The target is the metallothiol transferase FosB from Alkalicoccobacillus.

Target sequence: MIQGLGHITFSVTNMARSVRFYQAILGASPTVHGEKTAYFEVAGLWIALNLEDGIPRKDIYDSYTHVAFSVRSQDLTRLRLLLESIDADILPGRNRSVEGEGDSIYFRDPDGHLLEFHTGNITQRKEHYKKTNPSLLTNFND

Starting minibinder sequence: GIEELVEEFLEMAKNATDVEALEKLFYSIYDEYFEVIEDSGDDDDDDEEFELLIEAAKKVRKALDEMAKNQ

Here is the predicted structure of the unmutated complex.
Amino acid sequence: MIQGLGHITFSVTNMARSVRFYQAILGASPTVHGEKTAYFEVAGLWIALNLEDGIPRKDIYDSYTHVAFSVRSQDLTRLRLLLESIDADILPGRNRSVEGEGDSIYFRDPDGHLLEFHTGNITQRKEHYKKTNPSLLTNFND
Amino acid sequence: GIEELVEEFLEMAKNATDVEALEKLFYSIYDEYFEVIEDSGDDDDDDEEFELLIEAAKKVRKALDEMAKNQ
């Protein structure tokens, strides 16, 4: 039986560059740090960076596959300023100002991996769908 | 306070002789930034502290980028 999320691994082309990026956005120093590997432990998450040189990156940049970090609504503006200070690739905002979806900032890491700071949660999202598109819910009367 | 800490960060950046020293300084600035975020309440006085830390981070990152070109 699955016990939870073990870790997430990001493939990176420049370890020092990516450690700077993730240390800034996570607010934590790596707990394991070598030439080819770095680990961060934040909020019960294990985030791993693995050095992989010489692999194509275009499909990463084209993909919607992403990781969202939960953040407080009150910190979102300050987190945007932080992202700007490291010249993060902040994507044009997907407007989620509709009540019940939460707010997001989408951005990419130095190798194109899509990331998100997000203030909503799955319960909030399901309540929104009950009102707007109930056909999406599989446990529709819970 | 934060003004004195930022002055210390910038002095350390001026005196840094290698990429490793600048990287450690870069990490310290963002650690402090997150501490200010976590300590923030409704107090608007913290906005000046965020701005000071951001400007220091930008200066250190510029120094890092310039020094790394010579690797």

All structures here are computed, and every effect on binding is estimated from those models rather than measured.

What does E51K do in the binder's helix 3? Predicted affinity stays about the same, so the starting design remains the template, the best design so far on which each variant is built. Neither glutamate nor lysine holds a steady contact with the target, which probably explains why reversing the charge matters so little.

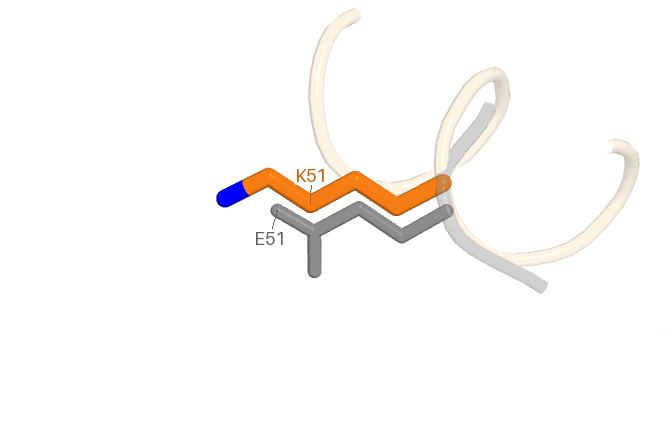
E51K in close-up, with the old side chain gray and the new one orange; target residues, blue in these views, are too distant to appear here. In every panel, a dashed line is a polar contact in that particular model; a bond that most other predictions lack is treated as absent in the text.

How does Y27Q + Y33E fare in helix 2? The variant is predicted to bind more weakly and is set aside. In the template, binder Y27 lies against target R20 and Q23, while binder Y33 rests on target L82 and hydrogen-bonds to the backbone of R78. The variant cannot be placed reliably on the target. Trading aromatic rings for polar side chains plausibly costs packing, but the two edits cannot be judged separately.

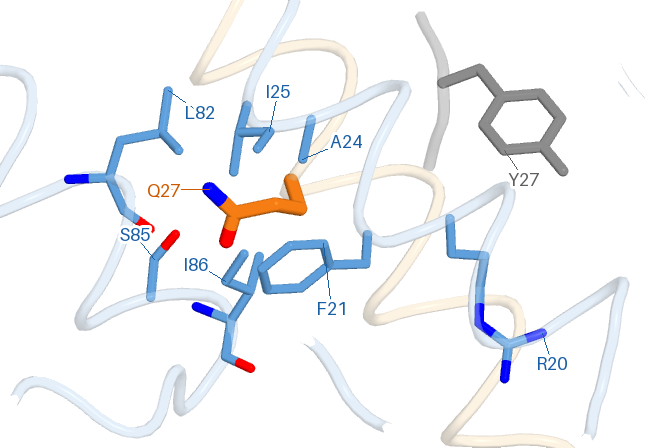
Y27Q overlaid on the template's pose, near target R20, F21 and A24.

What happens with I54V in helix 3? The edit is predicted to be harmless but no improvement, and it is not kept. Valine, one carbon smaller, still packs against target L81 and S85. Elsewhere, binder R61 gains a hydrogen bond to the backbone of target S85, and binder F34 loses touch with target L79.

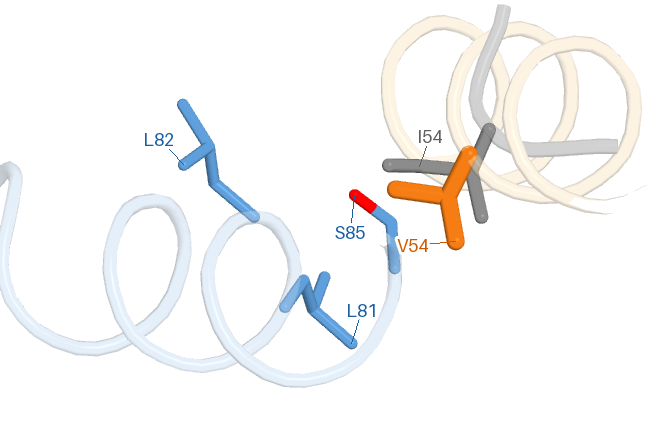
I54V beside target L81, L82 and S85.

And D47S, also in helix 3? Predicted affinity decreases, so the template keeps its aspartate. Binder D47 forms a salt bridge with target R78, which a small, neutral serine cannot do. The variant's pose is uncertain, but a likely explanation is that serine gives up this interaction and offers nothing in exchange.

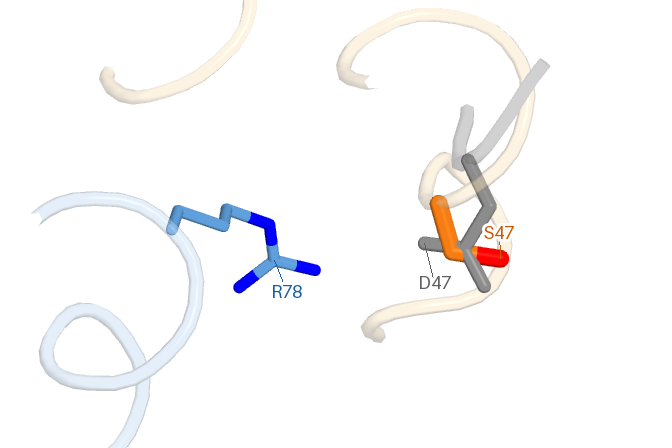
D47S with target R78.

What is the effect of F34L in helix 2? It is computed to be unfavorable and is dropped. Binder F34 nestles among target I25, L26, G27, L79 and L82. Leucine is also hydrophobic, but it is smaller and lacks a flat ring, so it may fit this patch less well. The modelled complex is too uncertain to confirm that.

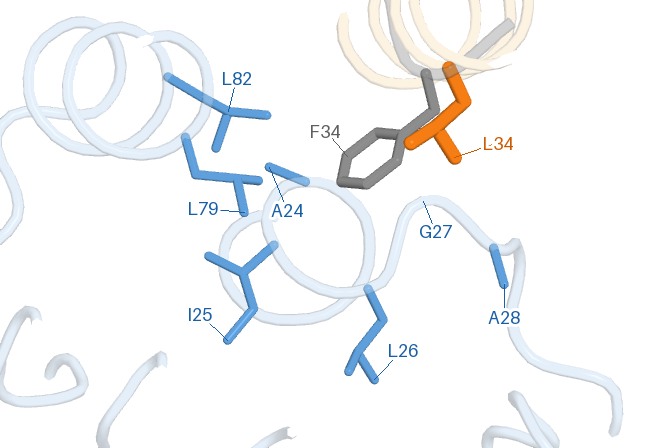
F34L superimposed on the template's pose, among target residues including I25, L26, G27, L79 and L82.

How does Y27T + Y30L + F34I + F50E compare with the template? The predicted effect is negative, and none of these edits is kept. Binder Y27 and F34 give up their rings, as does Y30, which packs on target A24, L82 and I86 and hydrogen-bonds to S85. So does binder F50, which leans on target R78 from helix 3. No dependable pose emerges, and the loss cannot be assigned to any one edit.

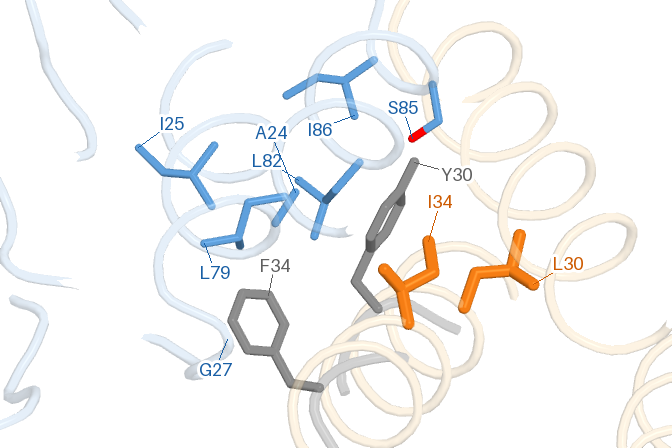
F34I and Y30L laid over the template's pose, near target A24, G27, L82 and I86.

What about F50M by itself? This variant is predicted to bind more weakly, so F50 stays. The binder's phenylalanine packs against target R78, and an aromatic face suits both the long stem and the flat, charged tip of an arginine. Flexible methionine may be a poorer partner, though its placement is unresolved.

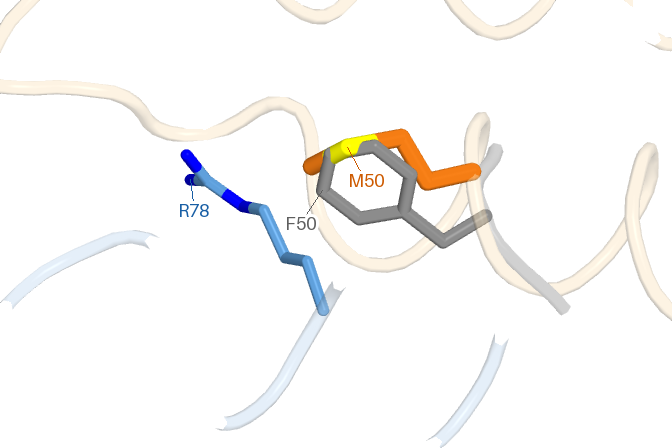
F50M next to target R78.

What does K58N do further along helix 3? It is predicted to be harmful and is discarded. Binder K58 packs against target S85, and with asparagine the binding arrangement becomes uncertain. The shorter side chain may not reach as far, and asparagine is also less suited to a helix.

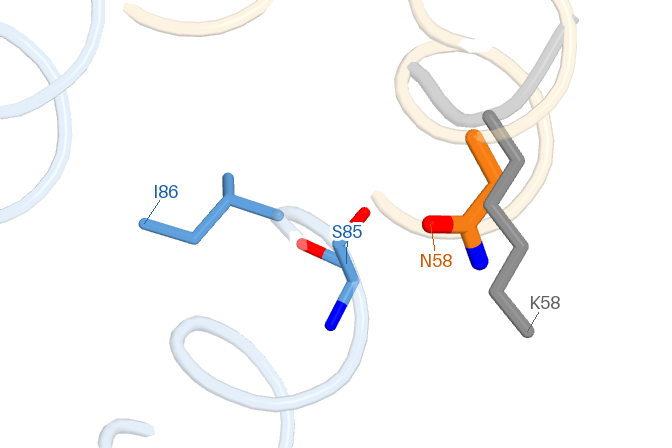
K58N with target S85 and I86.

How does A68E fare near the end of helix 3? Predicted affinity increases, and this variant becomes the template. The binder's alanine has no lasting contact with the target, whereas glutamate reaches R20 and forms a salt bridge. That added charge pair probably outweighs the packing lost between binder R61 and target D87.

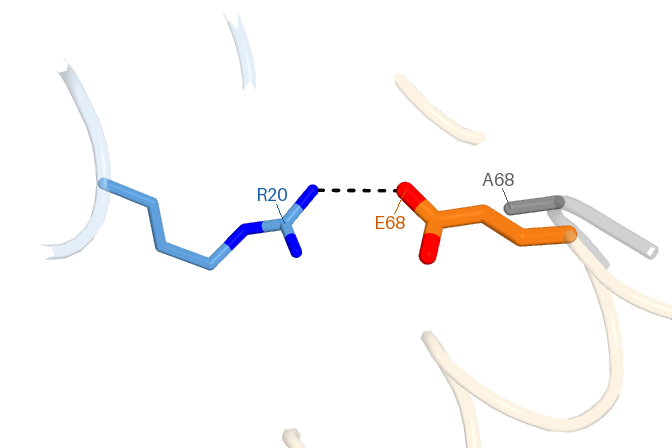
A68E and target R20.

What comes of Y33F in helix 2? The variant is predicted to bind more tightly, so F33 joins E68 in the template. Removing the hydroxyl sacrifices the hydrogen bond to the backbone of target R78, but the ring still packs on R78 and L82. This suggests that the ring is the useful part, and that a less polar one better suits the leucine beside it.

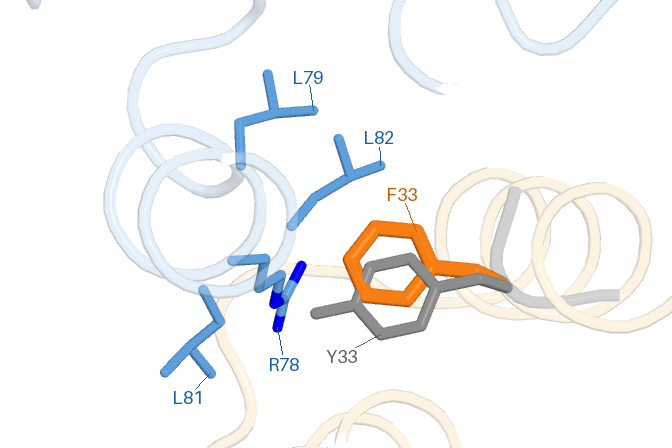
Y33F among target R78, L79, L81 and L82.

How does F50L + A57Q work out in helix 3? Predicted affinity decreases sharply, and the template is unchanged. Binder F50 again loses the ring that lies on target R78, while binder A57 has no steady contact to lose. The variant has no trustworthy pose. The F50M result casts suspicion on F50L, but this pair does not isolate it.

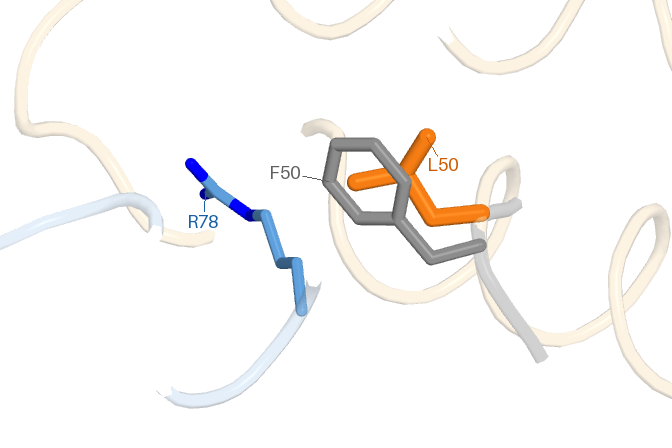
F50L beside target R78.

What happens with D42T + F50W + R61E + E68D? The combination is computed to be strongly unfavorable and is rejected. In the template, the binder's loop residue D42 only grazes target Q74, while F50 packs on target R78, R61 packs on target I86, and E68 pairs with target R20. The variant's position on the target is unclear. Tryptophan may be too bulky, E61 may repel target D87, or D68 may fall short of R20, but these possibilities cannot be separated.

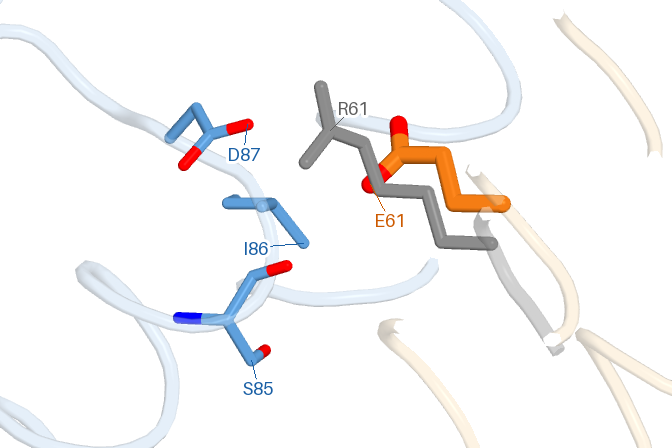
R61E near target S85, I86 and D87.

What does I37A + I54V do across helices 2 and 3? The predicted effect is positive, and both edits enter the template. Binder A37 keeps the backbone hydrogen bond to target R72 but gives up isoleucine's packing on D75. Binder V54 holds on to target L81 and S85 while losing L82, and binder F34 loses target L79. These losses do not explain the gain. I54V alone makes little difference on the starting design, which hints at I37A, although that edit is never tested alone.

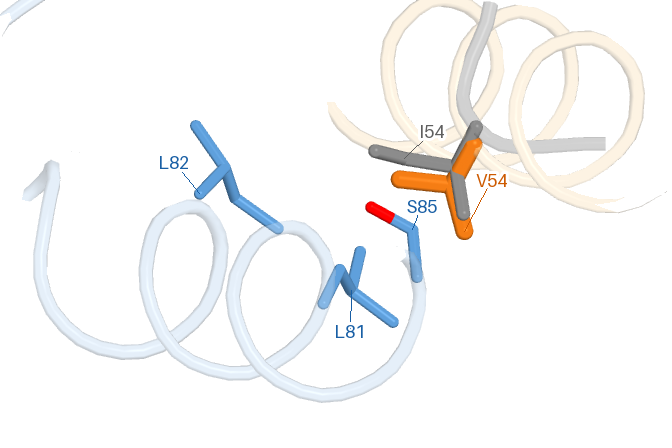
I54V with target L81, L82 and S85.

How does Y30L + D47I + A57Q + D65E fare? This variant is predicted to bind more tightly and becomes the template. Binder L30 packs on target Q23 and A24, giving up tyrosine's contacts with L82, S85 and I86. Binder I47 trades the salt bridge with target R78 for packing on T77 and L81, a nonpolar surface that serine could hardly cover. Binder Q57 settles against target S85, which alanine only brushes, and position 65 still has no steady contact.

The neighboring contacts shift too. Binder F26 gains target I86, D42 forms a salt bridge with target R72, and D46 packs on target R78. Meanwhile binder F34 loses target L26 and L82, and A37 loses its hydrogen bond to target R72. No single edit can take the credit, but Y30L and A57Q show that an edit from a poorer combination can also belong to a better one.

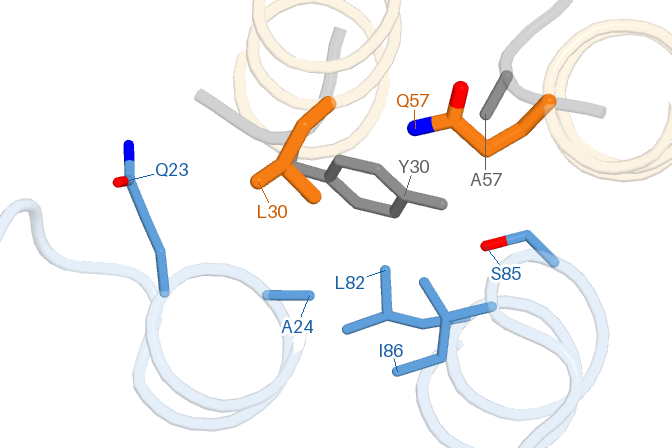
Y30L and A57Q near target Q23, A24, L82, S85 and I86.

What follows from G41P + R61L, in the binder's loop and helix 3? Predicted affinity is essentially unchanged, and the template stands. Binder G41 scarcely meets target R78, whereas P41 makes a backbone hydrogen bond to it. Binder L61 keeps the packing on target I86 but loses arginine's packing and salt bridge with D87, and binder D46 no longer packs on target R78. The gains and losses may cancel.

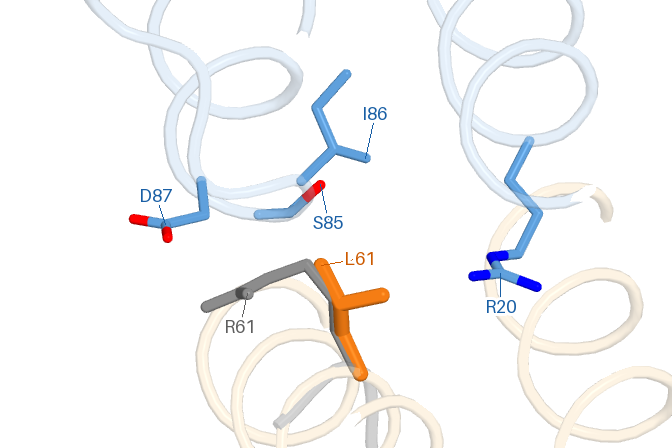
R61L with target R20, S85, I86 and D87.

And I29V + E55A, in helices 2 and 3? The pair is predicted to be harmless, with no clear benefit, and is not adopted. Neither binder position engages the target steadily before or after, which fits the outcome. The only new contact is between binder V54 and target E84.

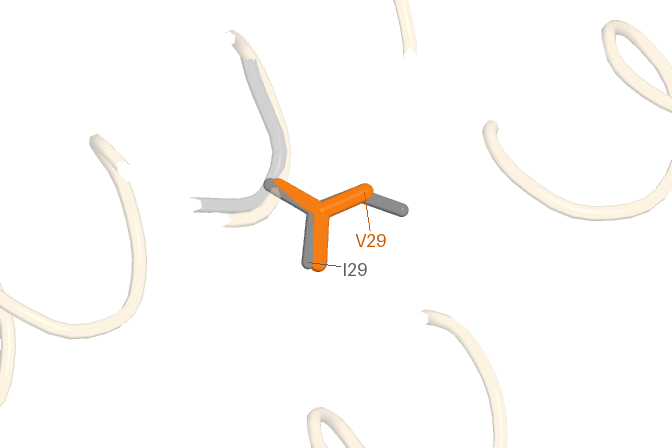
I29V, with no target residue near enough to be shown.

The best design overall carries Y30L + Y33F + I37A + D47I + I54V + A57Q + D65E + A68E. It is predicted to bind much more tightly than the starting design, with a confidently modelled interface.

Final sequence: GIEELVEEFLEMAKNATDVEALEKLFYSILDEFFEVAEDSGDDDDDIEEFELLVEAQKKVRKALEEMEKNQ

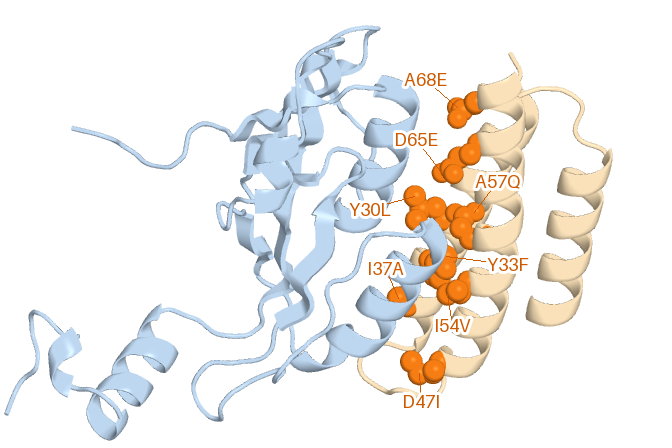
The whole final complex, with the target pale blue, the binder pale orange and side chains that differ from the start as orange spheres.

For this target, the predictions favor a binder that lays nonpolar side chains across the helical surfaces around R20 to A24 and T77 to I86, with acidic groups meeting the arginines. On binder helix 2, they favor phenylalanine at 33, against target L82 and S85, and at 34, against target G27. Binder F26 and Y27 cover target R20, while leucine can serve at 30. On helix 3, they favor F50 against target R78 and L81, and a long side chain such as K58 beside target E84 and S85. Binder I47 and V54 add packing on target L81, and Q57 on S85, though their individual benefits are unproven.

In the final model, binder E23 and E68 pair with target R20, D42 with R72, and D44 and D46 with R78. The glutamate at 68 improves predicted binding as a single edit. Binder R61 pairs with target D87, although leucine is tolerated there alongside G41P.

The predictions argue against leucine at binder position 34, asparagine at 58, and serine at 47, where a salt bridge is lost with little packing to offer instead. They also discourage replacing F50, since every variant that does so is predicted to bind more weakly. The edits tried at binder positions 29, 51 and 55 bring no clear predicted gain.